# Side-chain chemistry of a minibinder against a pirin protein

The target was a pirin N-terminal domain-containing protein from Gammaproteobacteria. Its site comprised a helix near the C-terminus and an adjoining recess of strands and loops.

Target sequence: MNTRVVQQILPARSSRDGDGVRIQRVVGQRQHDMDPFLMLDEIRSDDQADYVGGFPPHPHRGIETLTYMLSGGFVHEDDFGNRGELRNGGAQWMSSGRGIIHSEMPLIHEGLLHGFQLWINLPAAHKLKAPEYRQATAEELPLITLENGATLRVFGGSWQLDGRTLGSPLDSMAAAARSLDLHLPAATALRLELPASDTLLAYVYEGALEVGSTIQKGQLVRFSTGEQVTLTAGKQGVRLLLLAGTPLGEPIVQHGPFVMNTEAEIRQAIADYHAGSLSNTH

Starting binder, 89 residues: SLMEKYEKLVIKNVNSADAAYKLLIENIEEFIEREGIEDTKLFNSFIEDLKKEIEEAKKLPPEERRKKITDDLEEVLTLLRLHKHFYGR

Here is the predicted structure of the unmutated complex.
């Protein structure tokens, strides 16, 4: 049984998105470094100027997003008539497929905004499927405390942990993508088993993770292949997102919110959006 | 910004359409360099397709050529707006 080790450390970089929203963004150094994931954004600010502009209406094609809020919230509205308020501890899945136009506007009266958006690539066969949208409240997401004091919330897909299956109601992500929010108190560890060839990523947003190297806040670690890993808290504990999924190994061509397999498909997405037919269901 | 300069152009006839095309092409390489566009291969491919389409549009009557050039430039503008939104550039 092979134990996973650190293969790569990817730092988050300060950037902006939407209408001036300050974010910390993780992308691969090479296109497939995070496959099947494309990107992880973190928003964390108690200064409304950093986020008040939000994400006005914008398109997507060929990807899914999984958004998870620790505090504050966003309102999703789209051109299929979906509206949802995502709040503390909740998560939201959007499969863009063929195309969706949506906005994500902050609930600015709360002050502190802390959340994450994960981009999951769709396999080629599914990039033009009908869009889907679902969300789950904090109460609907599994939240458990282990005997060693570790706590975790599964906000996407299912995990095999401690001899049991912990599943989010958000369970239809592409590439068997799955996600959880983990708190390890100081002097604690968590051992995981997973398919050896699945991608495993950990993004540290508080404290530090000890996995043969020290992974600091604002860093994402990509693990090597293997059947198991042990995640150990640093001296002050650690809070992290843990992400796993089946690599697609397919060509990636991206232009902003469009992610397809070829340049011709990206050009078609842009043409469809310009013509007003991106999300046409008929 | 380059986007703002382009959006302020008034295209009234085939000559102003040709001028708008020239302004975009002359500045697109500067934009790519300055902004560090990650999809440079894609941008270059779009620009080469645009050049080909504009050259072929010379065969059209002037009003049809003006309309074709305008439509092609608006598609490139859409591409640039999406980049600015997503990449913070």
């Amino acid at each position: 049984m092979n134990t996973r080790v650190v293969q790569q450390i990817l730092p988050a970089r300060s950037s902006r998105d939407g209408d001036g929203v300050r974010i910390q963004r993780v992308v691969g150094q090479r296109q497939h470094d995070m496959d099947p994931f494309l990107m992880l954004d973190e928003i964390r600010s108690d200064d409304q100027a950093d986020y008040v502009g939000g994400f006005p209406p914008h398109p997507h094609r060929g990807i899914e997003t999984l958004t998870y809020m620790l505090s504050g919230g966003f309102v999703h509205e789209d051109d299929f008539g979906n509206r949802g308020e995502l709040r503390n501890g909740g998560a939201q899945w959007m499969s863009s497929g063929r195309g969706i136009i949506h906005s994500e506007m902050p609930l600015i009266h709360e002050g502190l905004l802390h959340g994450f958006q994960l981009w999951i690539n769709l396999p080629a066969a599914h990039k033009l499927k009908a869009p889907e949208y679902r969300q789950a409240t904090a109460e609907e997401l599994p939240l458990i405390t282990l005997e060693n004091g570790a706590t975790l919330r599964v906000f996407g897909g299912s995990w095999q942990l401690d001899g049991r299956t912990l599943g989010s109601p958000l369970d239809s992500m592409a590439a068997a993508a799955r996600s959880l929010d983990l708190h390890l108190p100081a002097a604690t560890a968590l051992r995981l088993e997973l398919p050896a060839s699945d991608t495993l990523l950990a993004y540290v947003y508080e404290g530090a993770l000890e996995v043969g190297s020290t992974i600091q806040k604002g860093q994402l670690v990509r693990f090597s292949t293997g059947e198991q890993v042990t995640l150990t808290a640093g001296k002050q504990g650690v809070r992290l997102l843990l992400l796993a999924g089946t690599p697609l190994g397919e060509p990636i061509v991206q232009h902003g919110p469009f992610v397809m397999n070829t340049e011709a498909e990206i050009r078609q997405a842009i043409a469809d959006y310009h013509a007003g037919s991106l999300s046409n269901t008929h | 910004s380059l986007m703002e300069k382009y959006e302020k152009l008034v295209i009234k006839n085939v000559n102003s359409a040709d001028a708008a095309y020239k302004l975009l092409i002359e500045n697109i390489e500067e934009f790519i360099e300055r902004e560090g566009i990650e999809d440079t291969k894609l941008f270059n491919s779009f620009i080469e397709d645009l050049k080909k389409e504009i050259e072929e549009a010379k065969k059209l009557p002037p009003e049809e050529r003006r309309k074709k050039i305008t439509d092609d430039l608006e598609e490139v503008l859409t591409l640039l707006r999406l980049h600015k939104h997503f990449y913070g550039r």

The binder's third and fourth helices lay against target His255 and the helix bearing Glu263, Arg267, Ile270, Tyr273 and His274, while its terminal loop reached toward the recess. Every structure and outcome here came from computation, not from experiment. Each mutant was built on, and compared with, the working design, meaning the best so far.

## Phenylalanine 46 to glutamine, glutamate 75 to valine, leucine 82 to aspartate

Binder Phe46 rested on target Arg267, Glu75 on Ala271, and Leu82 among Pro59, His255, Pro257, Phe258 and Tyr273. The calculation strongly disfavored the mutant. No reliable pose emerged. Putting a carboxylate in the largely nonpolar surroundings of Leu82 was probably costly, though the other mutations may have contributed.

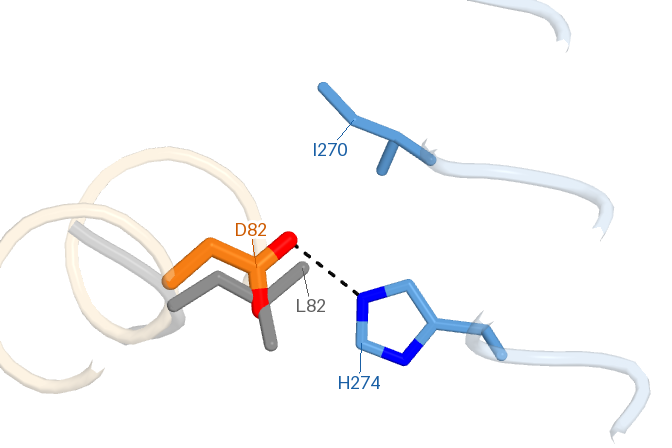
Leucine 82 to aspartate, with the old side chain gray, the new one orange, and target Ile270 and His274 blue. Dashes in these pictures mark polar contacts in a single prediction; only those that persist from model to model count as bonds in the text.

## Leucine 42 to phenylalanine, leucine 82 to arginine, phenylalanine 86 to tyrosine

Binder Leu42 touched target His255, Glu263 and Ile266, Leu82 occupied the proline and aromatic patch, and Phe86 met Arg25, Met39, Trp119 and Gly256. Binding was predicted to diminish sharply. The binder could not be placed confidently, and charge at position 82 was again a suspect.

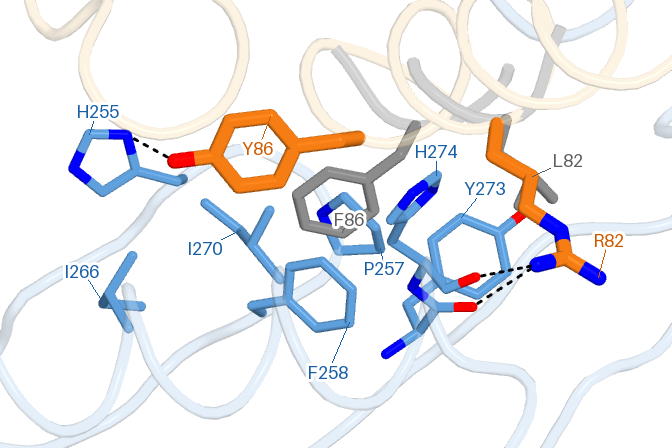
Phenylalanine 86 to tyrosine and leucine 82 to arginine, with target Pro257, Phe258 and Tyr273.

## Aspartate 39 to alanine, phenylalanine 46 to leucine, glutamate 53 to arginine

The binder's loop residue Asp39 hydrogen-bonded to target His255, while Phe46 packed against Arg267 and Glu53 formed a salt bridge with it. The set was predicted to be highly deleterious. The pose was uncertain, but arginine 53 may have turned attraction to Arg267 into repulsion.

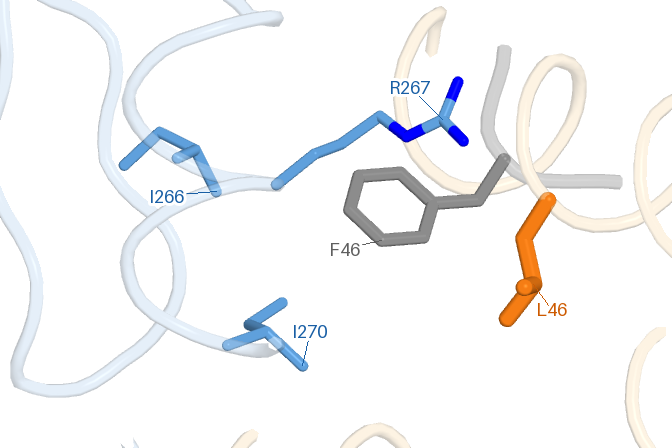
Phenylalanine 46 to leucine, with target Ile266, Arg267 and Ile270.

## Aspartate 39 to threonine, leucine 42 to tyrosine, glycine 88 to glutamate

Binder Asp39 and Leu42 both engaged target His255, whereas Gly88 only grazed Arg16. These mutations were expected to reduce affinity greatly. Without a dependable pose, crowding by tyrosine near His255 remained only a guess.

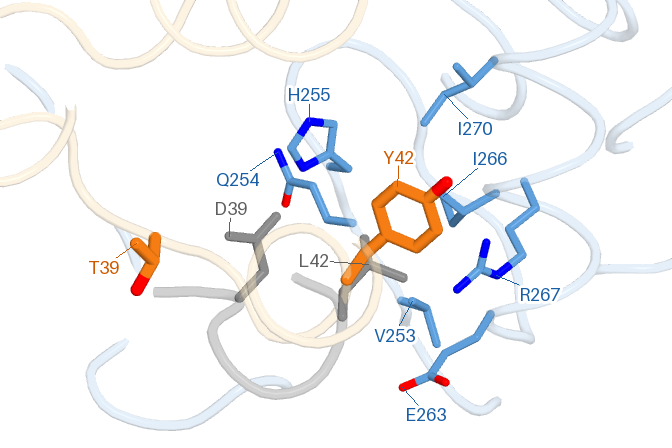
Leucine 42 to tyrosine and aspartate 39 to threonine, with target His255, Glu263 and Ile266.

## Leucine 79 to lysine

On the binder's fourth helix, Leu79 lay against target His255 and Ile270, with a backbone hydrogen bond to the histidine. Lysine was heavily disfavored by the calculation. No convincing complex formed, presumably because burying an ammonium group here cost hydration without compensation.

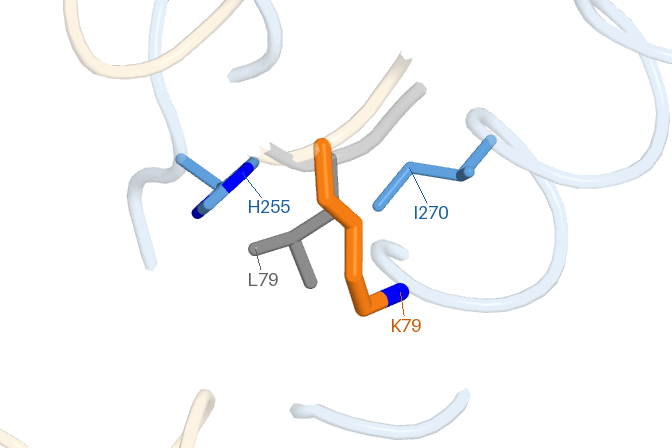
Leucine 79 to lysine, with target His255 and Ile270.

## Threonine 78 to isoleucine

Binder Thr78 touched target Ile270 and Tyr273. Isoleucine was predicted to boost binding and entered the working design. It kept both partners and added His274, which binder Asp71 also reached and Glu74 now hydrogen-bonded. Exchanging a hydroxyl for hydrocarbon likely suited this aliphatic and aromatic face.

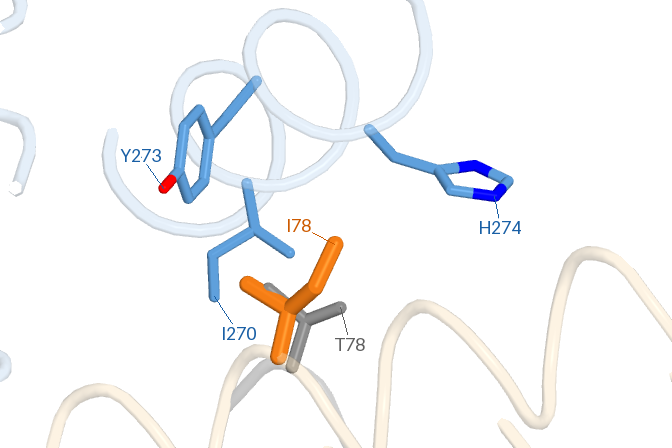
Threonine 78 to isoleucine, with target Ile270, Tyr273 and His274.

## Leucine 42 to aspartate

Leu42, on the binder's third helix, now leaned on target His255 and Glu263. A large reduction in affinity was expected from aspartate. The placement was unreliable; plausibly the short acid gave up packing and brought negative charge toward Glu263.

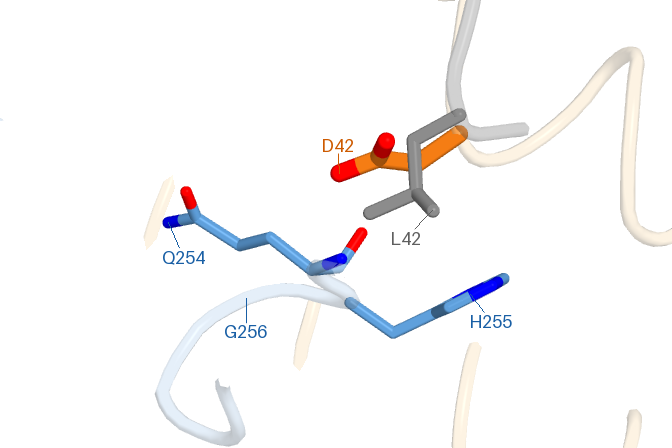
Leucine 42 to aspartate, with target Gln254, His255 and Gly256.

## Leucine 42 to isoleucine, isoleucine 78 to tyrosine, phenylalanine 86 to histidine

Binder Leu42 contacted target His255 and Glu263, Ile78 the helical face around Ile270, and Phe86 the recess by Met39 and Trp119. The calculation disfavored this combination. In a shifted pose, Ile42 added target Ile266 and Arg267, and His86 hydrogen-bonded to Gln117, but Tyr78 lacked the Ile270 contact. Lost nonpolar packing may have outweighed the gains.

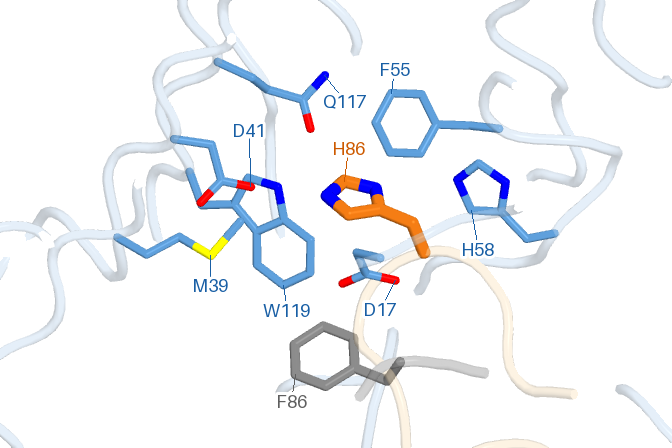
Phenylalanine 86 to histidine, with target Asp17, His58, Gln117 and Trp119.

## Leucine 82 to phenylalanine, phenylalanine 86 to tyrosine

Binder Leu82 sat among target Pro59, Pro257, Phe258 and Tyr273, and Phe86 against Arg25, Met39, Trp119 and Gly256. The pair was predicted to be beneficial, and both were carried forward. The binder shifted: Phe82 kept the leucine's partners, Tyr86 retained only Arg25, and binder Lys41 gained a salt bridge to target Glu263. An aromatic ring may fit the prolines better, although neither mutation was tested alone.

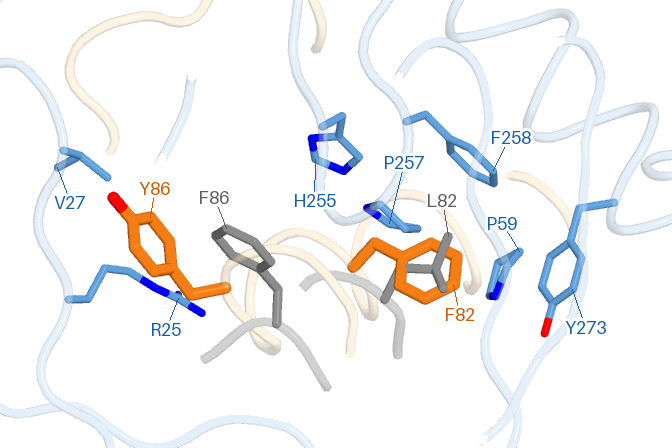
Phenylalanine 86 to tyrosine and leucine 82 to phenylalanine, with target Arg25, Pro59, Pro257 and Phe258.

## Glutamate 75 to arginine, arginine 81 to leucine

Binder Glu75 lay across target Ile270, Ala271 and His274, while Arg81 just brushed Tyr273. The mutations were predicted to diminish binding severely. No trustworthy pose resulted, but a positive residue 75 might have been unwelcome near target Arg267.

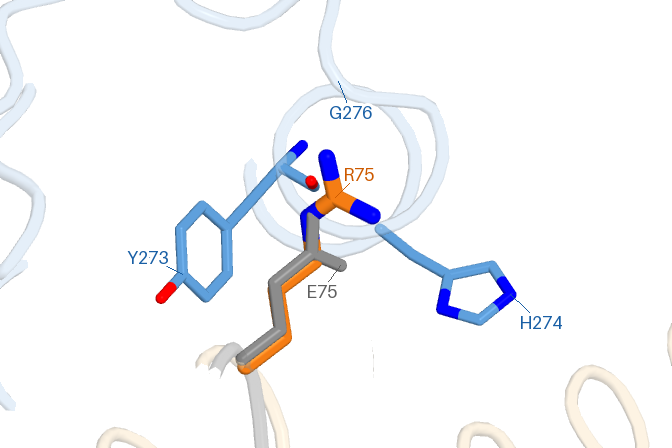
Glutamate 75 to arginine, with target Tyr273 and His274.

## Glutamate 74 to glutamine, tyrosine 86 to proline

Binder Glu74 touched target His274, and Tyr86 touched Arg25. Expected to enhance affinity, this mutant became the working design. Gln74 stayed on His274, and Pro86 contacted Trp119 as well as Arg25. Proline may have steadied the loop, though its share of the gain was not isolated.

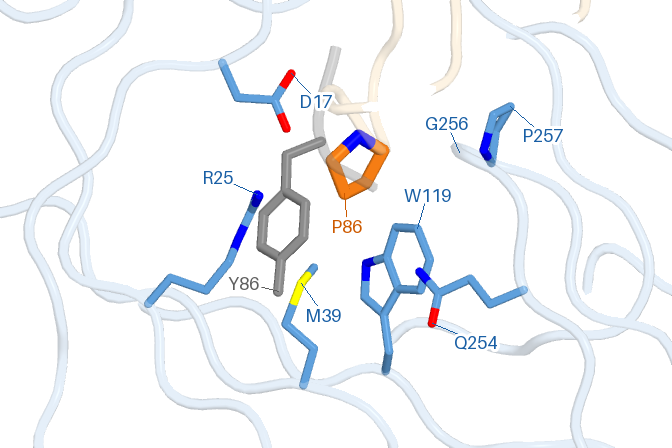
Tyrosine 86 to proline, with target Arg25, Met39 and Trp119.

## Glutamate 75 to tryptophan

Binder Glu75 now formed a salt bridge with target Arg267 besides touching Ile270, Ala271 and His274. Tryptophan was predicted to be strongly deleterious. It kept only Ala271 and His274, and the salt bridges from binder Lys41 and Glu53 also disappeared. Both lost charge and added bulk probably mattered.

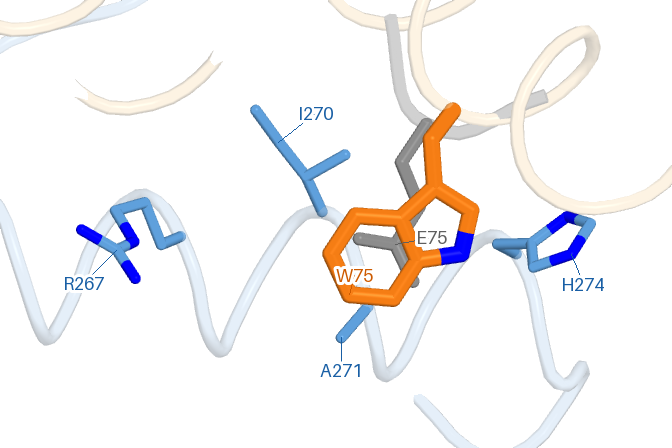
Glutamate 75 to tryptophan, with target Arg267, Ile270, Ala271 and His274.

## Alanine 19 to isoleucine, aspartate 49 to glutamate, isoleucine 54 to lysine

Binder Asp49 formed a salt bridge with target Arg267; Ala19 and Ile54 had no persistent target contact. The calculation favored the mutant, and all three mutations were kept. Glu49 preserved the bridge and packed along Arg267, which also gained a hydrogen bond from binder Ser45, although other salt bridges were lost. Glutamate's longer reach was a plausible cause, but Ile19 and Lys54, still without steady contacts, could have acted indirectly.

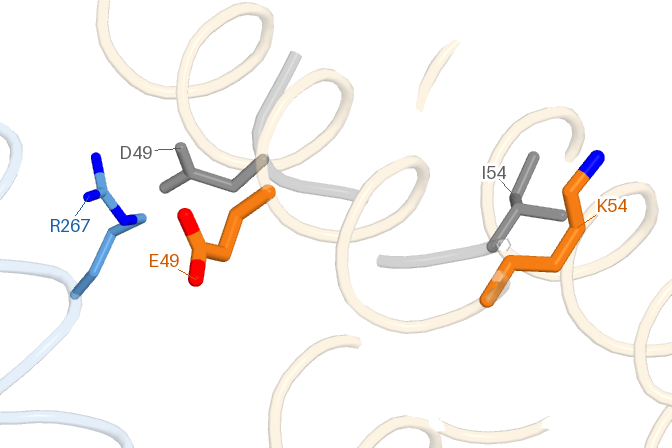
Aspartate 49 to glutamate and isoleucine 54 to lysine, with target Arg267.

## Leucine 79 to tryptophan, tyrosine 87 to glutamate

Binder Leu79 touched target His255 and Ile270. Binder Tyr87 sat among target Asp17, Met39, Phe55 and His58, hydrogen-bonding to Asp41, Gln117 and Trp119. Predicted binding diminished steeply. The pose moved, and while Trp79 held the leucine's contacts, Glu87 made only a backbone hydrogen bond to Asp17. Vacating the recess seemed the likelier cause, though tryptophan's bulk could have contributed.

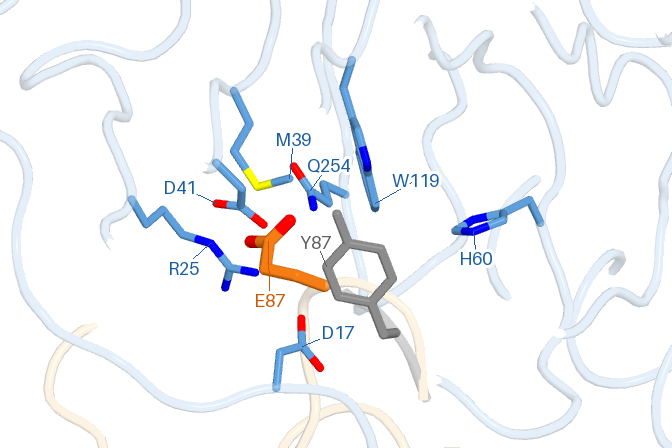
Tyrosine 87 to glutamate, with target Asp17, Met39, Asp41 and Trp119.

## Serine 45 to glutamate, phenylalanine 82 to methionine, tyrosine 87 to asparagine

Binder Ser45 hydrogen-bonded to target Arg267, Phe82 covered the proline and aromatic patch, and Tyr87 occupied the recess. The mutations were expected to reduce affinity. Glu45 paired with Arg267 but approached the like-charged target Glu263, and Met82 kept the same partners. Asn87 hydrogen-bonded to target Asp17 and His60 but lost Met39, Asp41, Gln117 and Trp119. Repulsion and a poorly filled recess may both have counted.

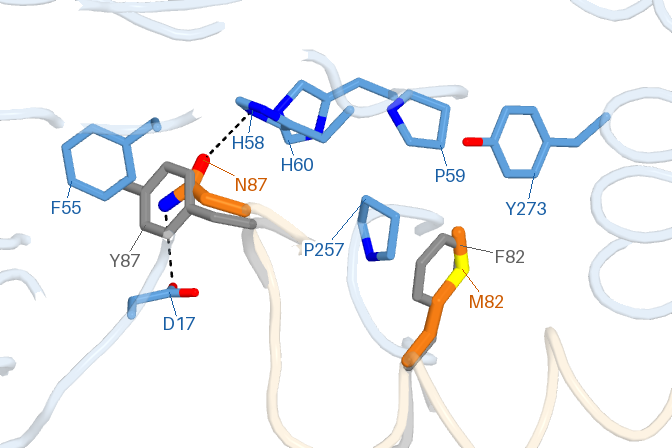
Tyrosine 87 to asparagine and phenylalanine 82 to methionine, with target Asp17, His58, His60 and Pro257.

## What this target wants from a binder

The best design ranked far above the start in the calculation and carried Ile19, Glu49, Lys54, Gln74, Ile78, Phe82 and Pro86.

Final sequence: SLMEKYEKLVIKNVNSADIAYKLLIENIEEFIEREGIEDTKLFNSFIEELKKEKEEAKKLPPEERRKKITDDLQEVLILLRFHKHPYGR

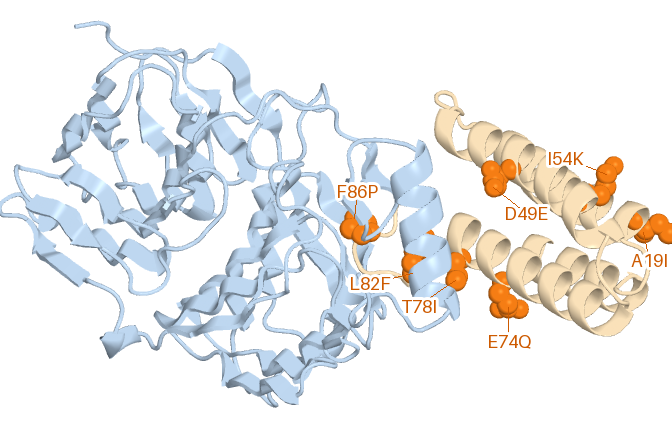
The final complex, with the target pale blue, the binder pale orange, and side chains differing from the start as orange spheres.

The predictions favored a nonpolar core on the binder: leucines at 42 and 79 against target His255, isoleucine at 78 on Ile270 and Tyr273, and phenylalanine at 82 against Pro59, Pro257 and Phe258. Single mutations supported the first three choices. Around target Arg267, they favored binder Ser45, Phe46 and glutamates at 49 and 75. In the binder's loop, the preferred designs paired Pro86 with Tyr87, whose ring and hydroxyl suited a recess both aromatic and polar.

The predictions argued against aspartate at binder position 42, lysine at 79 and tryptophan at 75. Less directly, because the mutations came in groups, they also disfavored either charge at 82, aromatic bulk at 42, arginine at 53 or 75, and smaller polar replacements for Tyr87.